The starting design is a 63-residue minibinder with two helices, and it has no reliably modelled position on its target, serine/threonine-specific protein phosphatase 2 from Gammaproteobacteria. Nothing here was measured: the structures and all effects on binding are computed predictions.

Target sequence: MPSVPKLKVLNVEHYRNIFFCGDIHGRFDLLEQALHTRQFDPSSDLLVLVGDLIDRGDHCPQVVDFVLEGLERKYIAMVTGNHDHYPVGDYNYWMQNDGDWFDRLKAFNRDEANTVLTKLHHLAAEPLALELITSDLRIGVVHGDVPENCWQRLRNLANDTELSNQTEKNAAGEPRWQRCLLSGRGILKAKQLNDLARLRVSNIDYVVSGHVVVRTPEYISNRVYIDTGAYYTHRLTVISLPELLAGFNAATANLA

Starting binder sequence: MTEEEKVERFFEKILHSLAEIRDKLEKIYKKTGSKEAKKLIEIVQKIDDKVFDAMKASTKYFD

Folding the sequences together gives this model.
């Protein structure tokens, strides 16, 4: 199977409706309810996921199956989050970070668990970032944060292996810019310190992220955070592109 | 798991329990129209907001 690029650029102009969905964490029940409420139509609409599909909730295999079908039929696009990569990493680390549902599945039916693990490997290969192209907008999607608050830097790192190889790596050999995409929380410190220069992401119109849990969708400069903590709060955010844009416009109007 | 991560997980468990309580009270209110149930929902929501704020505040001490 050819590898999926770390940054995927996708033209989405042909979709009738585009929806963005926060971290799901196994809550297929909430996802199904939200899509029903939105009258989501797989034949004409796109659902964009910010990652963290599994762990915690009671319906992880159902989320996995739903998302794989949508990816194949092209009514789902996604970035991976930190939890989506745990199955392809250190098993003990995954079990310490809410992977216990998989241990239970394995004890219940090993053949089914092996099938699910294969599916999880496919999902972990999905990109770390999306760049969605509409007629007049470019919208970034990442689970965590954007390296150096610069989308052009991200494009350069994703498209140039020599440049990427020159970057810092963690002890496991993972490039720090890729860890930033998966789990970065730099926006929390920038907001706490009121560091206005670090709040904006350059070279992109808007960025949609999960990972950082918010009560309701939170707009900060040209970023929006849509992880409303579905597992813990029973509130899964699914927001349409027009609603997302209206939120940015409202946030701009309220700046003092 | 670090002690900081354990504290965050406890906040998350509390939020999960509050969401369960809120869901059950909302079902009671839908069936009965009880003013007491509605008042309890509002109280639970205020507690939920405070716990959420505490969880968010705790992350700045763990960096």
């Amino acid at each position: 199977m050819p590898s999926v690029p770390k940054l995927k650029v996708l033209n989405v102009e042909h979709y009738r409706n585009i929806f963005f969905c926060g971290d799901i964490h196994g809550r297929f029940d909430l996802l199904e309810q939200a899509l029903h409420t939105r009258q989501f139509d797989p034949s004409s609409d796109l659902l964009v996921l910010v990652g963290d599909l599994i762990d915690r909730g009671d319906h992880c295999p159902q989320v996995v199956d739903f998302v794989l079908e949508g990816l194949e039929r092209k009514y789902i696009a996604m970035v991976t989050g930190n939890h989506d990569h745990y199955p392809v990493g250190d098993y003990n680390y995954w079990m310490q970070n809410d992977g216990d549902w998989f241990d239970r599945l394995k004890a219940f039916n090993r053949d089914e668990a092996n099938t699910v693990l294969t599916k999880l490997h496919h999902l972990a290969a999905e990109p770390l970032a999306l760049e969605l192209i509409t007629s007049d907008l470019r919208i970034g999607v990442v689970h965590g944060d954007v390296p150096e608050n610069c989308w052009q830097r991200l494009r350069n790192l994703a498209n140039d292996t020599e440049l990427s190889n020159q970057t810092e790596k963690n002890a496991a050999g993972e490039p720090r810019w890729q860890r930033c995409l998966l789990s970065g929380r730099g926006i929390l410190k920038a907001k706490q310190l009121n560091d206005l220069a670090r709040l904006r992401v350059s070279n992109i119109d808007y960025v949609v992220s999960g990972h950082v849990v918010v009560r309701t969708p939170e707009y900060i400069s040209n970023r929006v955070y849509i992880d409303t903590g579905a597992y813990y709060t029973h509130r899964l955010t699914v927001i349409s592109l027009p609603e997302l844009l209206a939120g940015f416009n409202a946030a701009t109007a309220n700046l003092a | 798991m670090t002690e900081e991560e354990k504290v965050e997980r406890f906040f998350e468990k509390i939020l999960h329990s509050l969401a369960e309580i809120r869901d059950k009270l909302e079902k009671i209110y839908k069936k009965t129209g009880s003013k007491e149930a509605k008042k309890l929902i509002e109280i639970v929501q205020k507690i939920d907001d405070k716990v959420f704020d505490a969880m968010k505040a705790s992350t700045k001490y763990f960096d």

Each round makes substitutions in the working design, the best binder so far, and is judged against it.

Round 1. Is E12W+H16Y+K56L expected to let the binder engage the target more strongly?

Prediction: No, less strongly. Helix 1 gains two large aromatic side chains, and helix 2 trades a lysine for leucine. Neither version is placed well enough for contacts to explain the loss, and the start remains the working design.

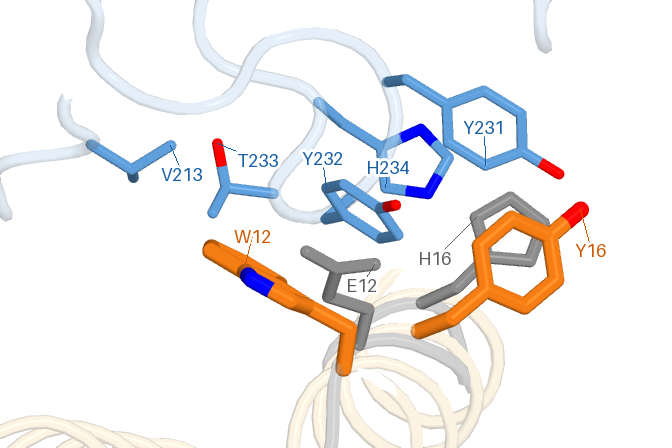
H16Y and E12W are shown with target Val213 and Tyr231 to His234, with old side chains gray, new ones orange and target residues blue. In every panel, a dashed line is a polar contact in that particular model; a bond that most other predictions lack is treated as absent in the text.

Round 2. Is E12I+F52N predicted to improve binding, or is it a liability?

Prediction: It's a liability. An acid on helix 1 becomes a branched hydrophobic residue, while an aromatic ring on helix 2 becomes a small amide. The pose stays uncertain, and either substitution could mask the other's effect. Both are dropped.

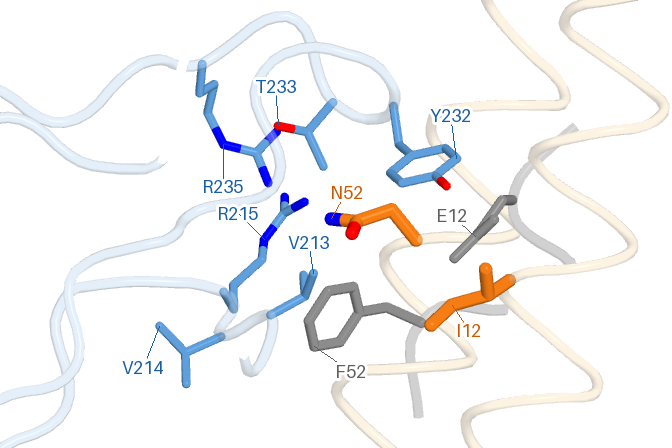
F52N and E12I are shown with target Val213, Val214, Arg215 and Tyr232.

Round 3. I need a binder predicted to be at least as good as the working design. Does R22E clear that bar?

Prediction: No, it falls short. Reversing this helix 1 charge is unfavorable by itself, though there are no trustworthy contacts to say why. The binder keeps Arg22.

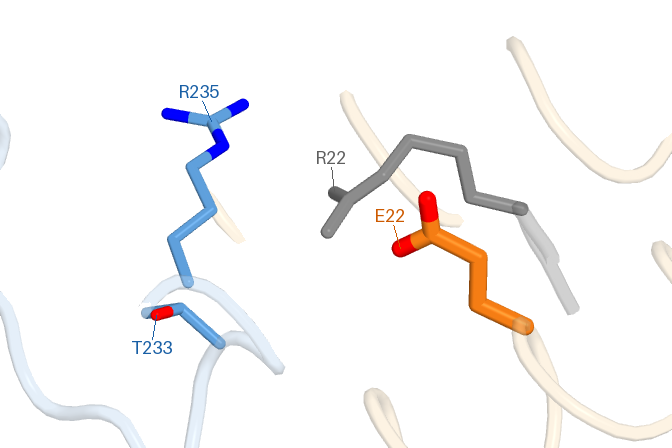
R22E is shown with target Thr233 and Arg235.

Round 4. Does Q45W+D48Y improve modelled recognition of the target?

Prediction: No, recognition worsens. Two polar side chains a turn apart on helix 2 become bulky aromatics. The added surface does not settle the binder into a definite position, and the pair is discarded.

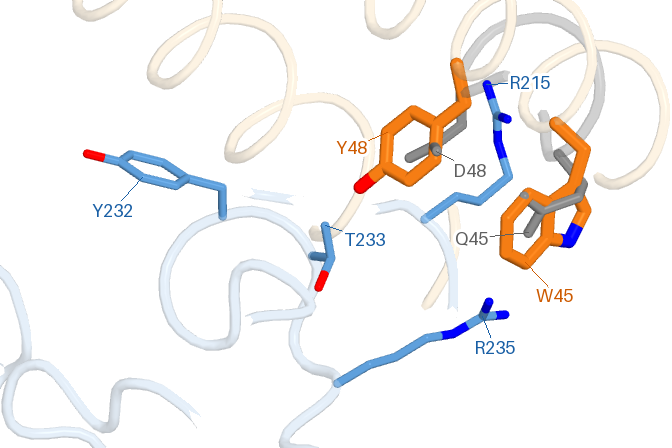
D48Y and Q45W are shown with target Arg215, Tyr232, Thr233 and Arg235.

Round 5. Is the binder expected to engage more strongly with M1L+Q45D+F52Y?

Prediction: No, less strongly. The first residue becomes leucine, and helix 2 gains a negative charge and a ring hydroxyl. With the placement unresolved, the loss cannot be traced to any one substitution. None is kept.

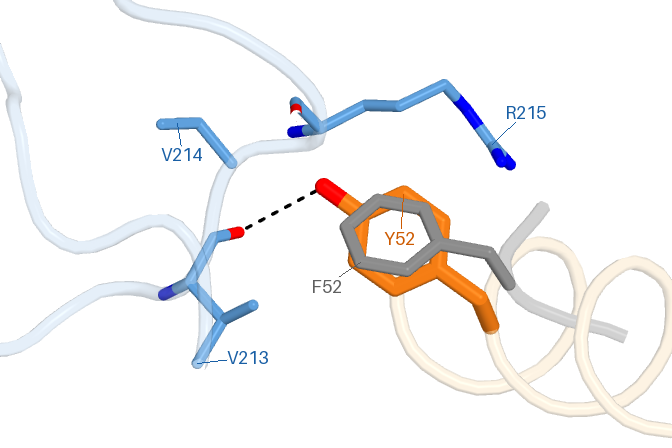
F52Y is shown with target Val213, Val214 and Arg215.

Round 6. Does L15A+R22K help predicted binding, or is it a liability?

Prediction: It's a liability. On helix 1, alanine removes most of a hydrophobic side chain, while lysine keeps arginine's charge with fewer hydrogen-bonding options. Either might matter, but no dependable pose distinguishes them, and both are set aside.

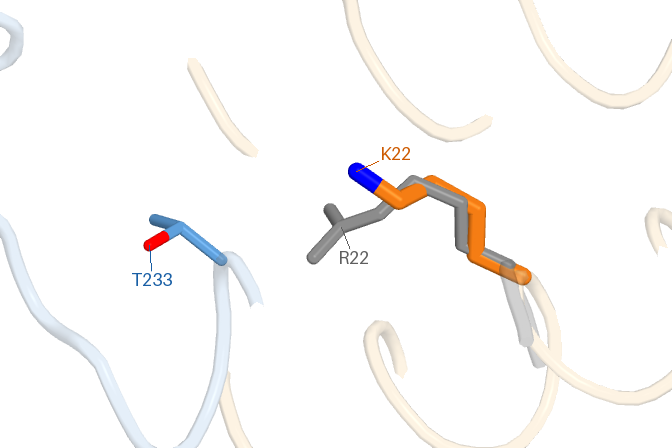
R22K is shown with target Thr233, with the old binder laid onto the new pose.

Round 7. Is R9H+D49Y+K60N predicted to be at least as good as the working design?

Prediction: No, it falls short. Three charged residues across the two helices become largely neutral ones. The interface is still too uncertain to offer an explanation, and the working design is unchanged.

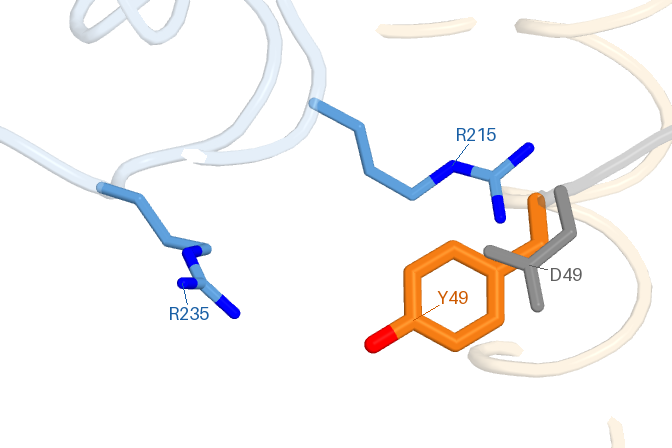
D49Y is shown with target Arg215 and Arg235.

Round 8. Does E12L confer improved recognition in the model?

Prediction: Yes, recognition improves greatly. With Glu12 the binder has no settled position; with Leu12 it docks confidently, and this helix 1 side chain rests against target Tyr232. Leucine probably suits the aromatic surface because it can be buried without the cost of stripping water from a charge. E12L is carried forward.

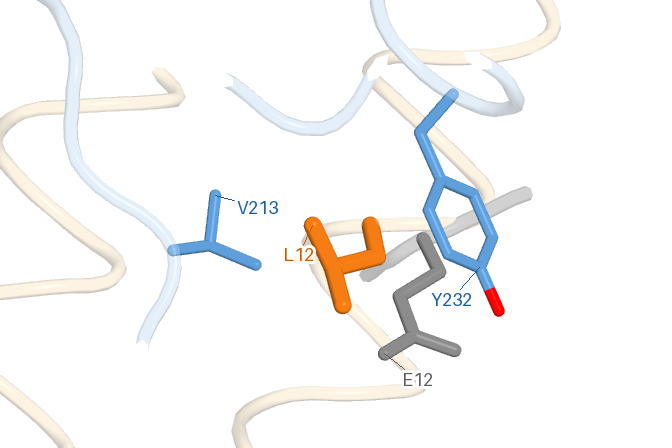
E12L is shown with target Val213 and Tyr232.

Round 9. Will L12Y+D48N strengthen predicted engagement of the target?

Prediction: No, engagement is far weaker. In the working design, Leu12 meets target Tyr232, and binder Asp48 holds target Arg215 through a salt bridge and a backbone hydrogen bond. The variant loses its well-defined pose. A bulkier residue at 12, the missing charge at 48, or both could be responsible, so neither is adopted.

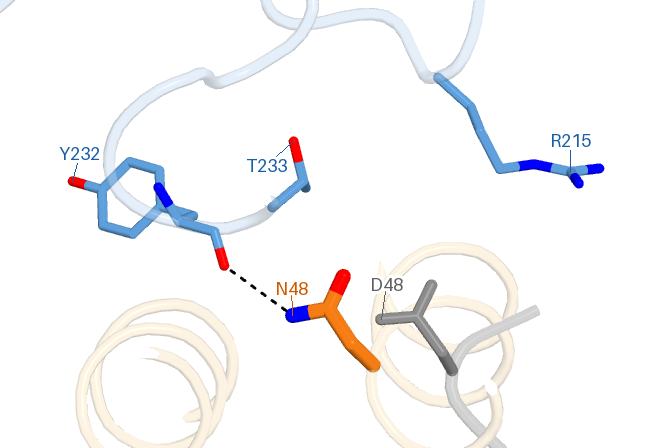
D48N is shown with target Arg215, Tyr232 and Thr233.

Round 10. Is E20K+D23E a gain for computed binding, or a liability?

Prediction: Neither; it's neutral. On helix 1, Glu20 lies against target His234, which Lys20 only grazes. Binder Glu23 keeps the hydrogen bond and packing that Asp23 makes with the same histidine, suggesting that either acid can serve. The working design stays as it is.

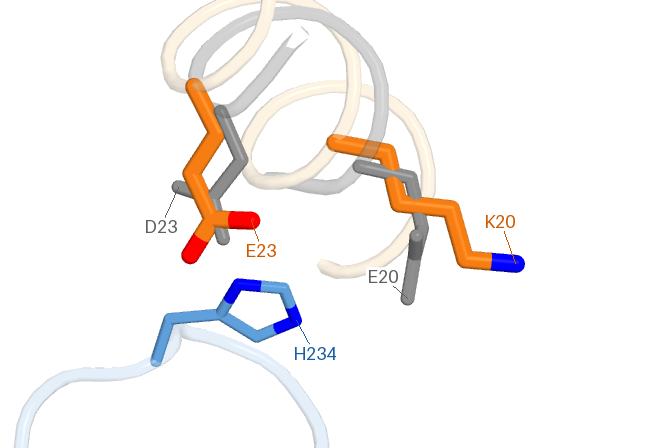
D23E and E20K are shown with target His234.

Round 11. I need predicted binding at least as good as the working design's. Does Y61F clear that bar?

Prediction: Yes, it roughly matches it. Neither ring at this helix 2 position makes lasting contact with the target, which may be why the hydroxyl matters little. Binder Glu20 gains a hydrogen bond to target His234 without evident benefit, and the substitution is not retained.

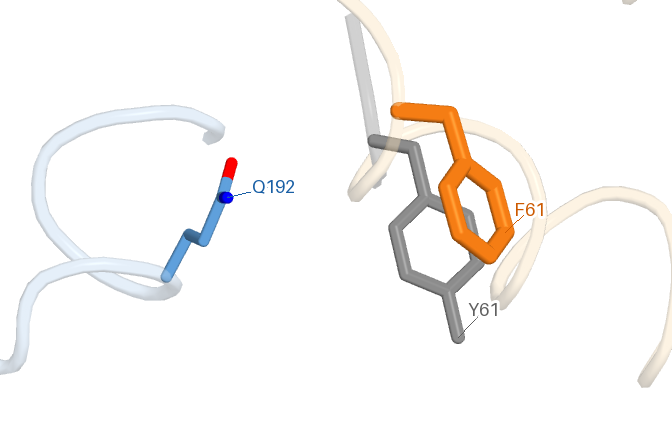
Y61F is shown with target Gln192.

Round 12. Is R9K+R22E+D63N expected to improve recognition?

Prediction: No, recognition worsens. Like Arg9, binder Lys9 pairs with target Asp98 near the positive target Arg56, and it adds packing against target Tyr232. Binder Arg22, though close to positive target Arg235, hydrogen-bonds to the backbone of target Thr233, whereas Glu22 has no stable partner. At the binder's tip, Asp63 leans on target Lys189, while Asn63 only brushes target Gln192.

Elsewhere, binder Leu12 gains contact with target Val213, but binder Asp48 and Lys60 lose their bonds to target Arg215 and Gln192, respectively. R22E is a plausible contributor given round 3, though it is not isolated here. All three are dropped.

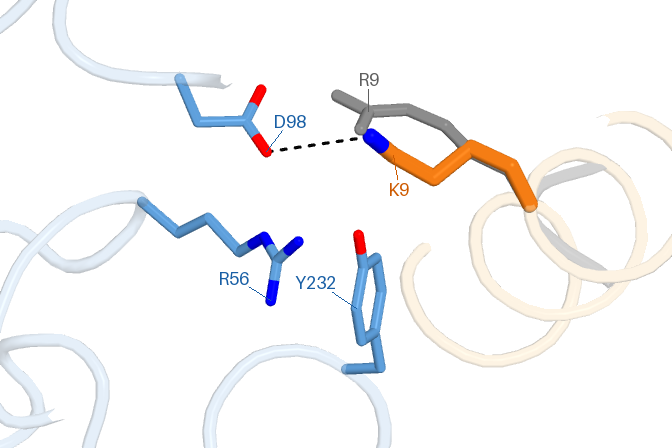
R9K is shown with target Arg56, Asp98 and Tyr232.

Round 13. Is D48E+D49E predicted to let the binder engage more strongly?

Prediction: Yes, more strongly. Both helix 2 acids grow by one carbon. The aspartates each form a salt bridge with target Arg215; afterward, Glu48 pairs with target Arg235 and Glu49 lies against Arg215. Binder Phe52 gains contact with target Thr233, while binder Lys56 loses a hydrogen bond to the backbone of target Val213. The longer reach may help the acids span both arginines. The two are carried forward together.

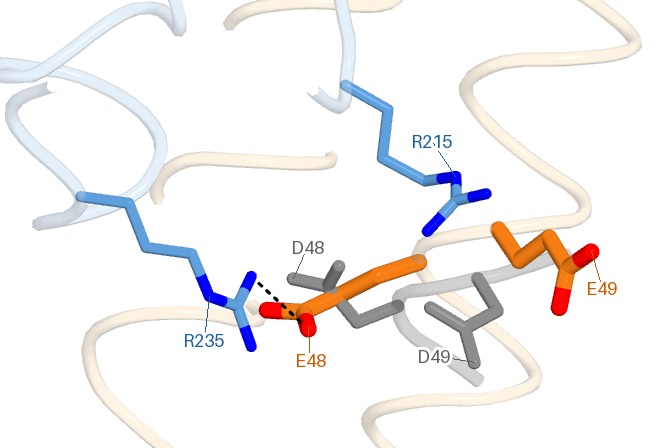
D48E and D49E are shown with target Arg215 and Arg235.

Round 14. Does K13E+L15I+Q45D improve predicted binding, or is it a liability?

Prediction: It improves binding. Binder Ile15 nestles against target Tyr232 and Thr233, which Leu15 only skims. Binder Gln45 hardly reaches target Arg235, whereas Asp45 hydrogen-bonds through its backbone to target Arg215. Binder position 13 grazes target Tyr232 either way.

Binder Glu48 also adds a salt bridge to target Arg215. Meanwhile, binder Glu20 stops packing against target His234, and binder Arg22 loses both its bond to target Thr233 and its like-charge approach to target Arg235. Closer packing and better charge pairing may explain the gain, but no substitution earns sole credit, and Q45D also appears in the weaker round 5 variant. All three join the working design.

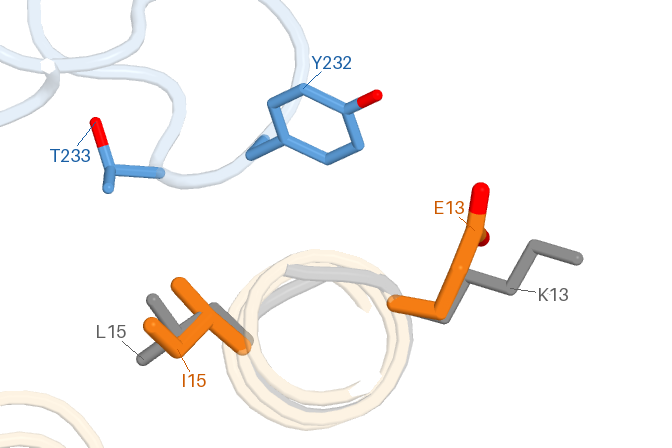
L15I and K13E are shown with target Tyr232 and Thr233.

Round 15. Does I15L+H16Y+F52I confer better predicted recognition?

Prediction: No, recognition worsens sharply. Beforehand, binder Ile15 contacts target Tyr232 and Thr233, binder His16 lies against target Tyr231 and Tyr232, and binder Phe52 covers target Val213, Val214, Arg215 and Thr233. The variant cannot be placed reliably. Earlier designs dock with Leu15, so suspicion falls more on the larger ring at 16 or the missing ring at 52. None is kept.

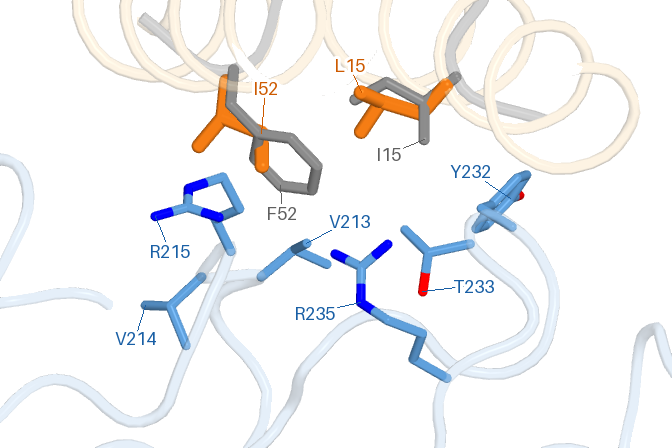
F52I and I15L are shown with target Val213, Val214, Arg215, Tyr232 and Thr233.

The best design overall is the round 14 variant, carrying E12L+K13E+L15I+Q45D+D48E+D49E. It is predicted to bind far better than the start, with a confidently modelled interface.

Final binder sequence: MTEEEKVERFFLEIIHSLAEIRDKLEKIYKKTGSKEAKKLIEIVDKIEEKVFDAMKASTKYFD

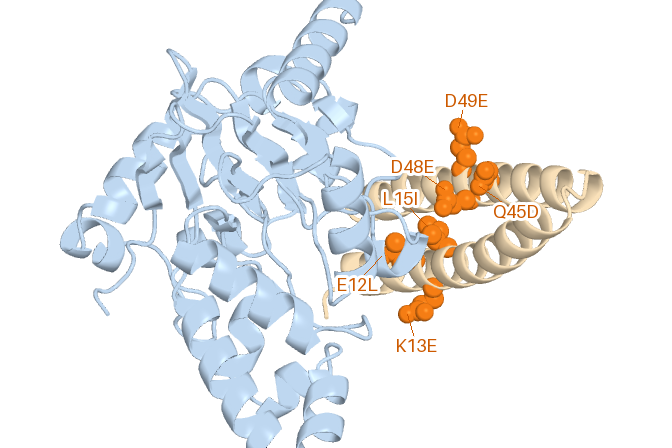
The final complex is shown with the target pale blue, the binder pale orange and the side chains that differ from the start as orange spheres.

What does this target want from a binder?

The predictions favor a hydrophobic center against two target loops, Val213 to Arg215 and the stretch around His234, and the adjoining helical Tyr231 to Thr233. Leucine at binder position 12 has the clearest support, as the only improvement tested alone. Branched Ile15, the His16 ring, small Ala19 and aromatic Phe52 complete the binder's packing face.

Around that center, the predictions favor glutamates at binder positions 48 and 49, facing target Arg215 and Arg235, and accept either acid at 23 beside target His234. Binder Glu8, Arg9, Lys56 and Asp63 form salt bridges with target Arg185, Asp98, Glu218 and Lys189, respectively, though their separate contributions are untested.

The predictions argue against glutamate at binder positions 12 and 22. Variants also fare worse whenever they put an aromatic at 12 or tyrosine at 16, remove the charge at 48, or replace Phe52, although those warnings all come from combined substitutions.